Interviewer: The target is a PaaI family thioesterase from Halobacteriales: MTDANHEFLASHDHLRDLGIELEAQDEGRVRATLAHRDRLTNPGTDSIQGGVVATLLDHAAGAALRTTLEDPLSTPHASTDLNVSYLRPADDDLTAEATVLRVGGSMGVVRVAVTAGKGADERVVAEGRVTLHISRG

The starting binder is a nanobody: QVQLQESGGGLVQAGGSLRLSCTTSGFTGIILLISWFRQAPGEEREFVGRILLSIWSTRYADSVKGRFTISRDNAKNTFYLQMNSLKTEDTAVYYCAAYASDGTGYYWGQGTQVTVSS

In silico complex, binder last:
């Protein structure tokens, strides 16, 4: 079952306060969203603050990893490396799409792309790679 | 110079298939997105689908979902739009467009006509 990601989100107040939602999930892949709001932007700009973008990116990576674990809520896992390249201003609603590259016994590697906007206005605003530790008992 | 050239359009009967090609050249940056759009006479240009190249993630408009597929040549200069189960309402000029790391916006091809007859 993949309901672990909805339960994870429901139990993390700061993610819900940011407006992070899960739009889609499959084994090894998730799509998460974050609506643009003025309170999330750098002062004097329309650009969502880089730390918020990184939070969305990291959340999407963890969610993608959880889809590959048999019992994700009982299997400790945590990001050990978060690498983010900011490519353009995050000045619209954001979508993070994460794909698991590898899951081993003690680690996972996830790649994430973050886009802003839709259709002809869609732009890639950040890309990242997250390494996670997995404690399998 | 940056160029996108569409090809593969033509006349096809409803229920048939076509594969459009989009050949890219002259980019100095990395292509991040390839998108397909279409425009019927008197209508606004409409999103068809796109692919995020770094993670190979595709999205399609609801009107074409399940019938159209975006793919790439192993040589990586050519992108395809495979169009199956074509309907008369798919008749349009089809454009490919690219968003690259060094661009200020989308680069557009000239378009290729697809005509679906009943």
């Amino acid at each position: 079952m993949t309901d672990a990601n909805h339960e994870f989100l429901a139990s993390h107040d700061h993610l819900r306060d940011l407006g992070i939602e899960l739009e889609a999930q499959d084994e090894g892949r998730v799509r998460a969203t974050l609506a643009h709001r003025d309170r999330l932007t750098n002062p004097g700009t329309d650009s969502i603050q880089g730390g918020v973008v990184a939070t969305l990116l990291d959340h999407a990576a963890g969610a993608a990893l959880r889809t590959t674990l048999e019992d994700p809520l009982s299997t400790p896992h945590a990001s050990t490396d978060l690498n983010v390249s900011y490519l353009r201003p995050a000045d619209d609603d954001l979508t993070a799409e994460a794909t698991v590259l590898r899951v081993g016994g003690s680690m996972g590697v996830v790649r994430v792309a973050v886009t802003a906007g839709k259709g002809a206005d869609e732009r890639v605003v950040a890309e990242g790679r997250v390494t996670l530790h997995i404690s399998r008992g | 110079q940056v160029q996108l050239q569409e090809s593969g359009g033509g006349l096809v009967q409803a229920g048939g298939s076509l594969r459009l090609s989009c050949t890219t050249s002259g980019f100095t940056g990395i292509i991040l997105l390839i998108s397909w759009f279409r425009q019927a006479p008197g209508e606004e240009r409409e999103f068809v689908g796109r692919i995020l190249l770094s993670i190979w993630s595709t999205r399609y408009a609801d009107s074409v979902k399940g019938r159209f597929t975006i793919s790439r040549d192993n040589a990586k200069n050519t992108f395809y739009l495979q169009m199956n189960s074509l309907k008369t309402e798919d008749t349009a000029v089809y454009y490919c467009a690219a968003y690259a790391s060094d661009g200020t916006g989308y680069y557009w091809g000239q378009g290729t006509q697809v005509t679906v007859s009943s």

How does it sit?

Designer: It lies across the target's strands and neighbouring loops. Numbering runs sequentially along each chain, without an antibody scheme. In CDR2, binder L52 and I55 rest on the strands, while R50, S54 and S57 engage target glutamates. In CDR3, Y99 and G103 hold target R88. CDR1, Y106 and framework residues F37 and F47 meet the target stretch from G119 to V124. All structures and binding effects here are computed and would need confirming by experiment.

Interviewer: Does the substitution L52N leave binding better or worse than the start?

Designer: Far worse, by prediction. Binder L52 lies against target T115, and with asparagine no reliable binding arrangement emerges. A polar amide probably cannot replace leucine's nonpolar contact with the strand. The start remains the incumbent, the best design so far, on which each step builds.

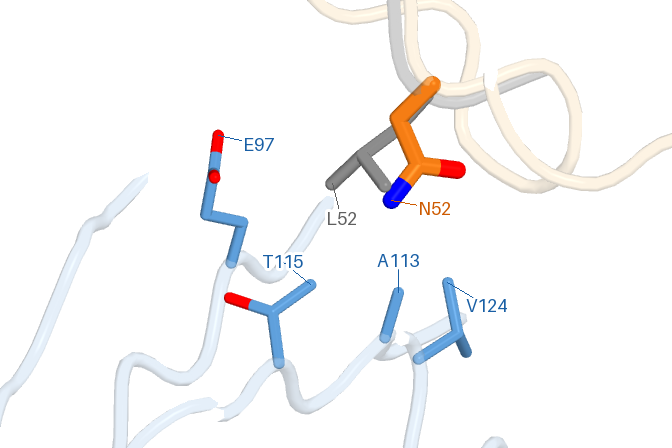
L52N laid onto the earlier pose, with the old side chain gray, the new orange, and target E97, A113, T115 and V124 blue. In every panel, a dashed line is a polar contact in that particular model; the description keeps to bonds found in a majority of the models.

Interviewer: Describe the predicted consequence of Y99L.

Designer: Decline, and a large one. Binder Y99 hydrogen-bonds to target R88 and leans against both R88 and R123. The leucine variant cannot be placed with confidence. Leucine lacks the hydroxyl and the flat ring, both of which plausibly suit these arginines.

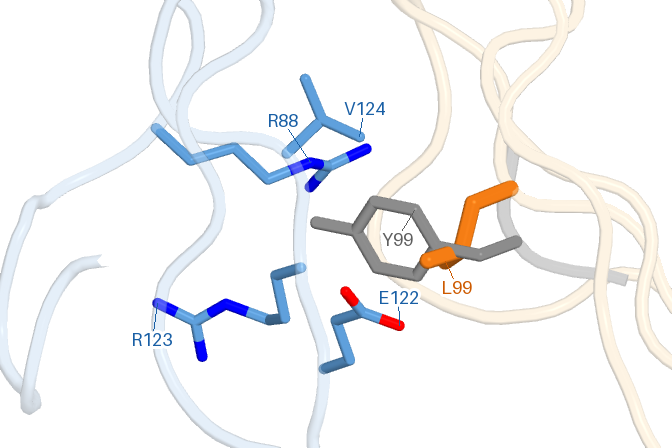
Y99L beside target R88, E122, R123 and V124.

Interviewer: Briefly, how does S54G change binding?

Designer: It sharply erodes predicted binding. Binder S54 hydrogen-bonds to target E127, and with glycine the complex becomes uncertain. Losing the hydroxyl may be the cause, though glycine could also loosen CDR2.

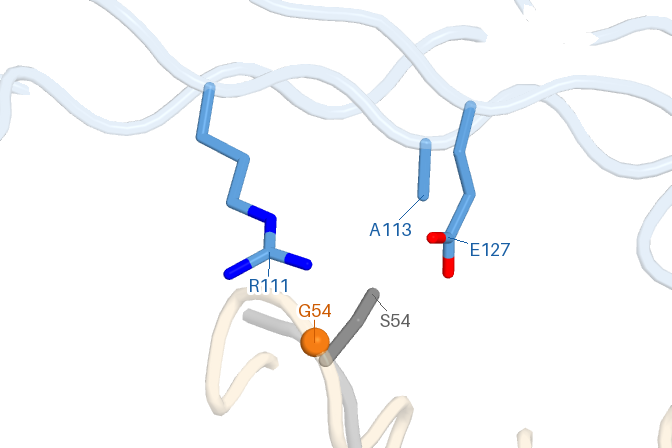
S54G near target R111, A113 and E127.

Interviewer: True or false: I55E changes binding very little.

Designer: False; modelled binding deteriorates greatly. Binder I55 nestles against target E97, R111 and A113, with a backbone hydrogen bond to R29. Glutamate yields no dependable pose, perhaps because it forces a negative charge into a snug site beside target E97.

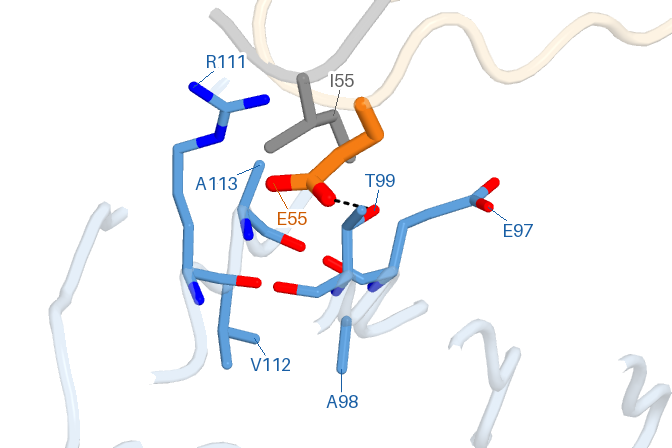
I55E among target E97, T99, R111 and A113.

Interviewer: Is S54M better or worse than the incumbent?

Designer: Worse, as computed. Methionine reaches target R111 and E127 but gives up serine's hydrogen bond to E127. The added contact apparently fails to repay that loss.

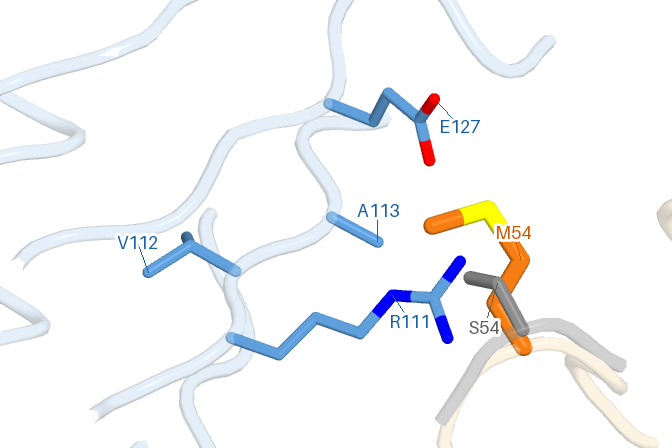
S54M beside target R111, V112, A113 and E127.

Interviewer: A verdict on the predicted effect of G103N?

Designer: Improvement. This CDR3 position makes a backbone hydrogen bond to target R88 both before and after, so the contacts don't explain the gain. Replacing a flexible glycine might steady the loop. G103N is carried forward.

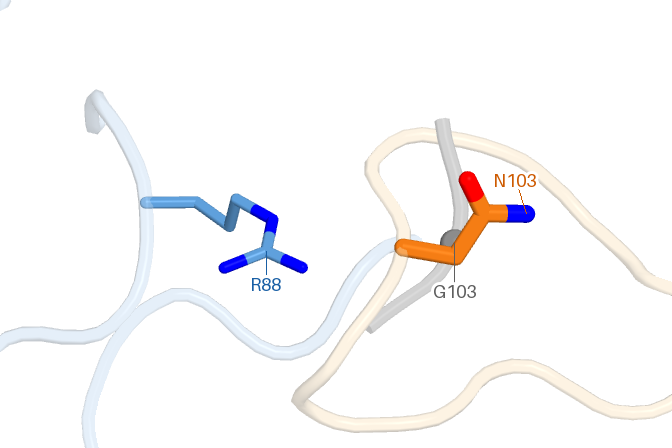
G103N next to target R88.

Interviewer: What does I55W do?

Designer: It severely weakens expected binding. In the incumbent, binder I55 touches target E97, T99, R111 and A113. Tryptophan leaves the nanobody without a convincing placement, which suggests that its double ring is too bulky there.

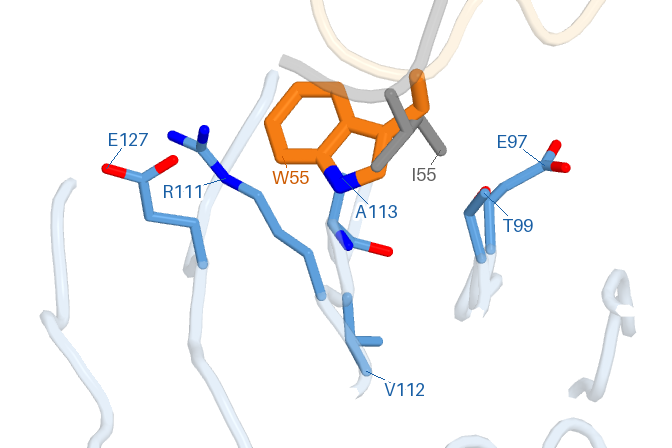
I55W among target E97, T99, R111, A113 and E127.

Interviewer: True or false: I55V makes little difference.

Designer: False; predicted binding improves. Valine keeps the backbone hydrogen bond to target R29, adds one to T99, and sits against R111, V112 and A113, no longer touching E97. Binder W56 also gains a backbone hydrogen bond to target R29. Being one carbon smaller may let the loop settle closer to the strands. I55V joins the incumbent.

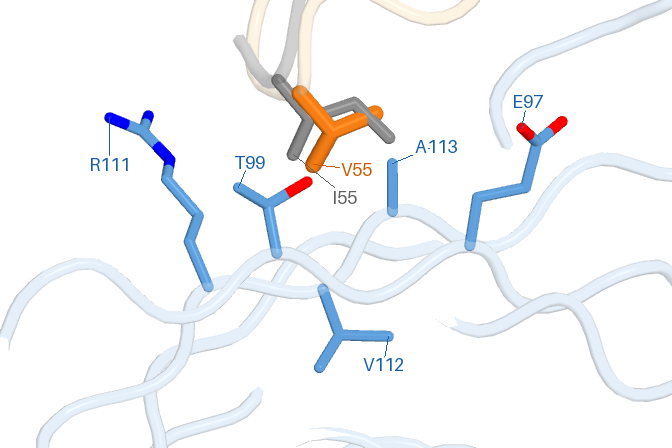
I55V among target E97, T99, R111, V112 and A113.

Interviewer: Does S54L+V55Q leave binding better or worse?

Designer: Far worse in the prediction, with no trustworthy pose. Leucine cannot make serine's hydrogen bond to target E127, and glutamine puts a longer, polar chain where valine fits against the strands. Either could be responsible; this step doesn't separate them.

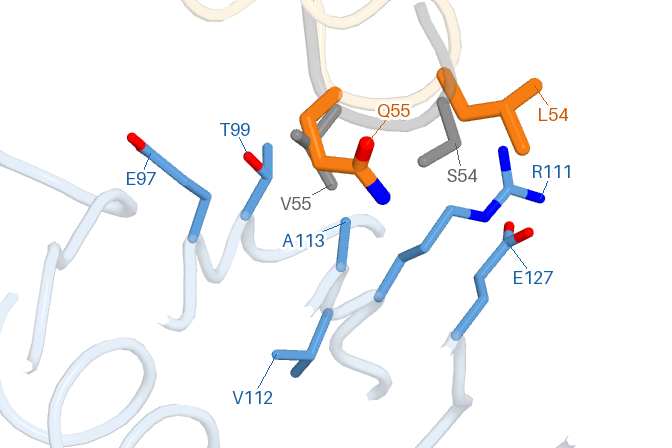
S54L+V55Q near target E97, T99, R111, A113 and E127.

Interviewer: Sum up the computed effect of L33I+T104D.

Designer: Improvement. In CDR1, binder I33 keeps leucine's contact with target E122 and adds V124. In CDR3, T104 only grazes target R88, whereas D104 forms a salt bridge with it. Binder framework residue W108 also gains contact with target A120. Extra nonpolar contact and charge pairing could both help, so neither substitution gets sole credit. Both are kept.

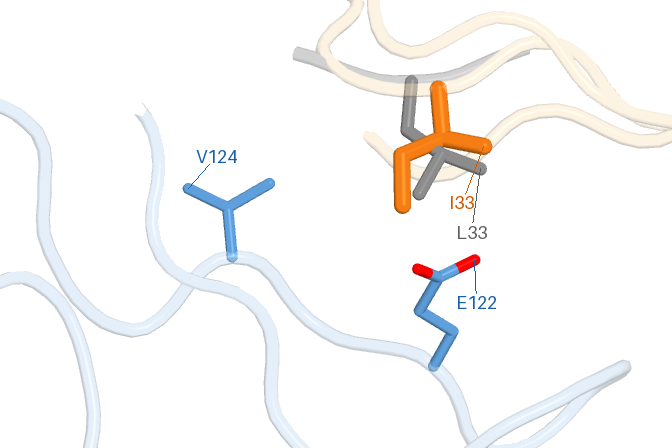
L33I beside target E122 and V124.

Interviewer: Explain briefly how S54G+D102R changes binding.

Designer: It erodes modelled binding badly. Binder G54 loses the hydrogen bond to target E127 and only brushes that residue and R111. In CDR3, D102 has no consistent target contact, and its arginine replacement just skims target R88, a like charge. The earlier result for S54G alone suggests glycine could account for much of the damage.

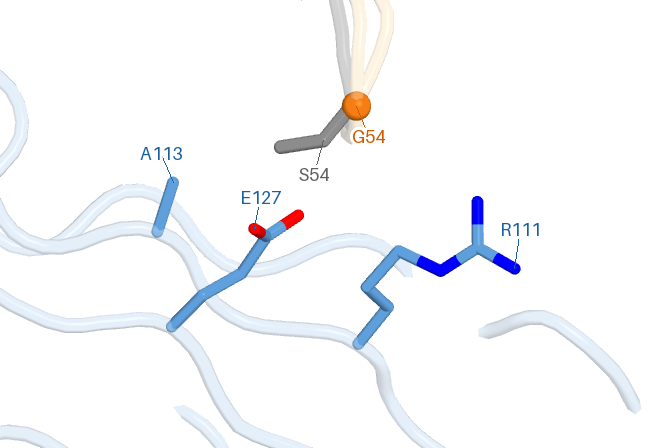
S54G with target R111, A113 and E127.

Interviewer: True or false: S57T changes binding very little.

Designer: True, as predicted. Like serine, binder T57 touches and hydrogen-bonds to target E97, and it adds contact with R29. The shared hydroxyl seems to do the work, and the extra methyl brings no clear benefit. The incumbent keeps S57.

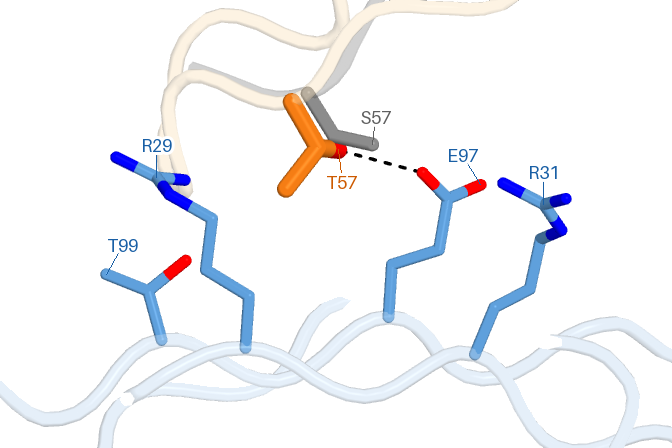
S57T near target R29, R31, E97 and T99.

Interviewer: Better or worse with R50N+Y99V?

Designer: Predicted binding is far worse, and no clear pose emerges. Binder R50 forms salt bridges with target E97 and E122, which a short, neutral asparagine cannot reproduce. Valine removes the tyrosine that bonds to target R88 and now rests on R123 and V124. Both losses probably matter, in unknown shares.

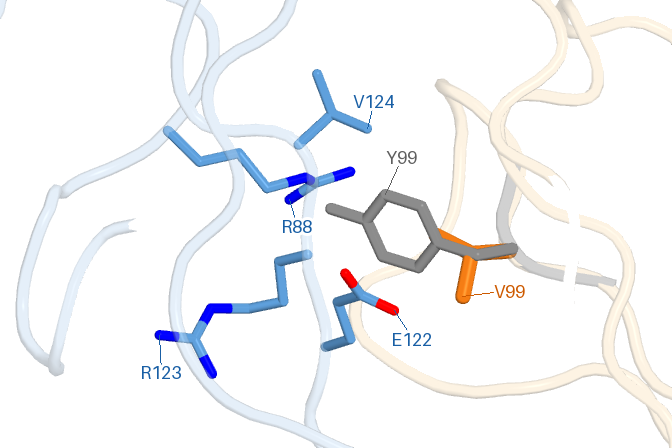
Y99V laid onto the earlier pose, beside target R88, E122, R123 and V124.

Interviewer: A verdict on Y99L, this time on the current incumbent?

Designer: Decline, by prediction. Leucine loses the hydrogen bond to target R88 and makes only glancing contact with E122 and R123. Elsewhere, binder F37 parts from target G119, binder W108 from target A120, and binder Y106 loses its hydrogen bond to the target E122 backbone. Tyrosine seems to help seat the nanobody against that whole loop.

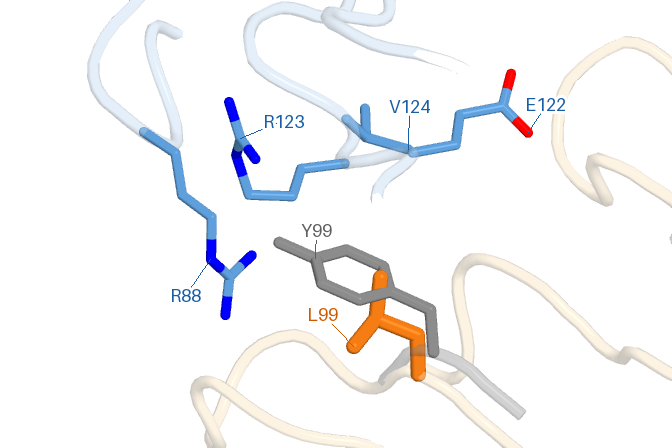
Y99L with target R88, E122, R123 and V124.

Interviewer: In short, what does V55R+D104W do?

Designer: It greatly reduces expected binding, and the placement becomes unreliable. Arginine is probably too long for valine's niche and brings positive charge near target R111. Tryptophan cannot keep the salt bridge to target R88. Their individual effects aren't resolved.

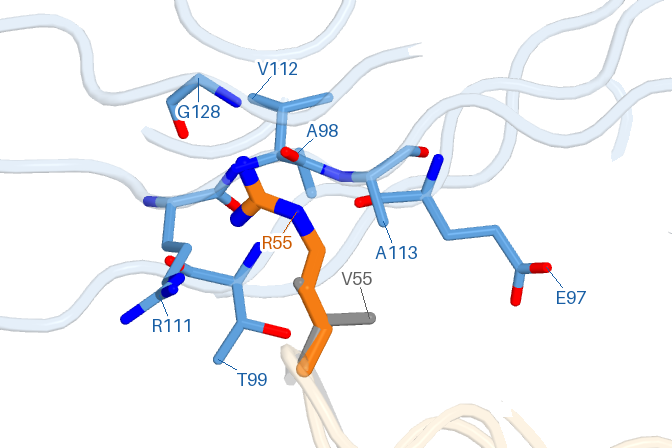
V55R laid onto the earlier pose, among target E97, T99, R111, V112 and A113.

Interviewer: True or false: Y99I hardly changes binding.

Designer: False; computed binding deteriorates steeply. Isoleucine gives up tyrosine's contacts and merely grazes target E122. Binder F37, Y106 and W108 lose the same contacts as with leucine. Hydrophobic character alone appears insufficient at this position.

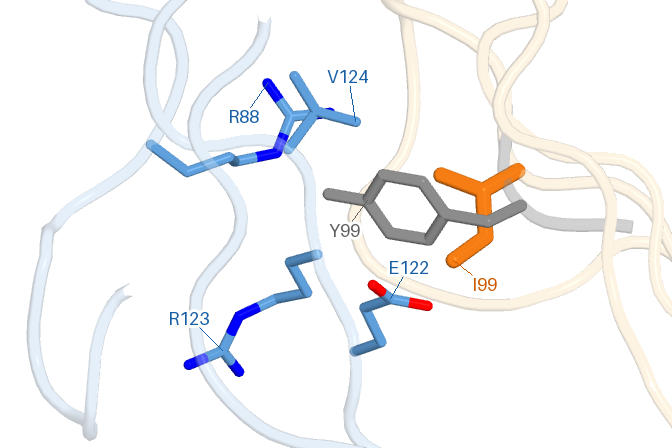
Y99I beside target R88, E122, R123 and V124.

Interviewer: Does I33Y+N103D bind better or worse than the incumbent?

Designer: Far worse, as modelled, with no credible arrangement of the complex. Tyrosine may crowd target E122 and V124, where binder I33 fits. Binder N103 holds target R88 through a backbone hydrogen bond, which aspartate could in principle keep, so the contacts don't reveal its part. Neither substitution can be blamed alone.

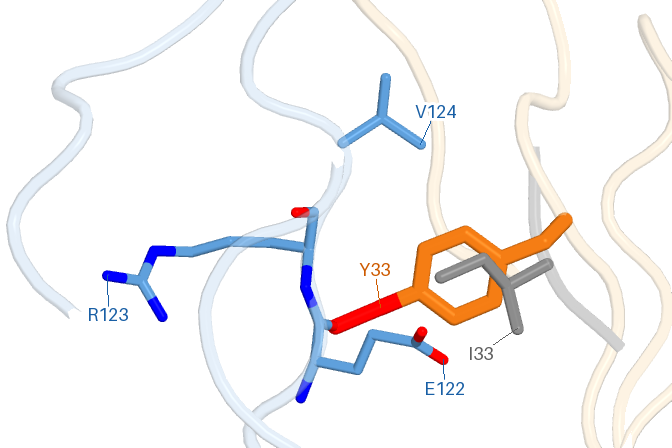
I33Y near target E122, R123 and V124.

Interviewer: Which design comes out best overall?

Designer: The one carrying L33I+I55V+G103N+T104D, predicted to bind far better than the start, with a confidently modelled interface. Its sequence is: QVQLQESGGGLVQAGGSLRLSCTTSGFTGIILIISWFRQAPGEEREFVGRILLSVWSTRYADSVKGRFTISRDNAKNTFYLQMNSLKTEDTAVYYCAAYASDNDGYYWGQGTQVTVSS

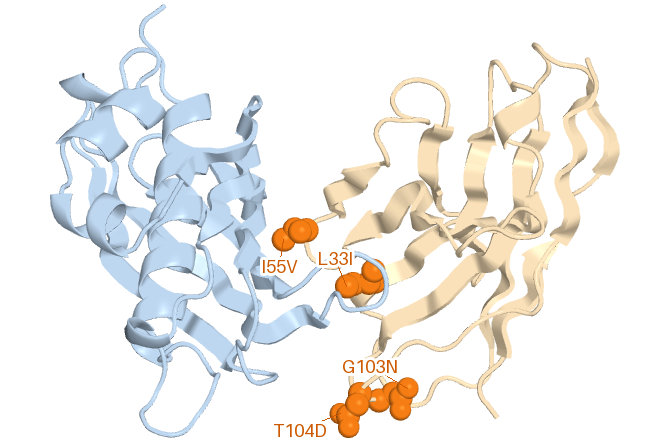
The whole final complex, with the target pale blue, the binder pale orange and side chains that differ from the start as orange spheres.

Interviewer: What does this target want from a binder?

Designer: On the strands, the predictions favor a close-fitting CDR2: nonpolar leucine at 52, compact valine at 55, and small hydroxyl side chains at 54 and 57 to meet target E127 and E97. Serine and threonine serve about equally at 57. Binder R50 pairs with target E97 and E122, though no step isolates its contribution.

Around target R88, they favor tyrosine at binder 99 and asparagine over glycine at 103. Aspartate at binder 104, facing that arginine, is favored jointly with isoleucine at 33, against target E122 and V124.

They argue against asparagine at binder 52, glycine or long nonpolar chains at 54, bulk or charge at 55, and aliphatic replacements for the tyrosine at 99.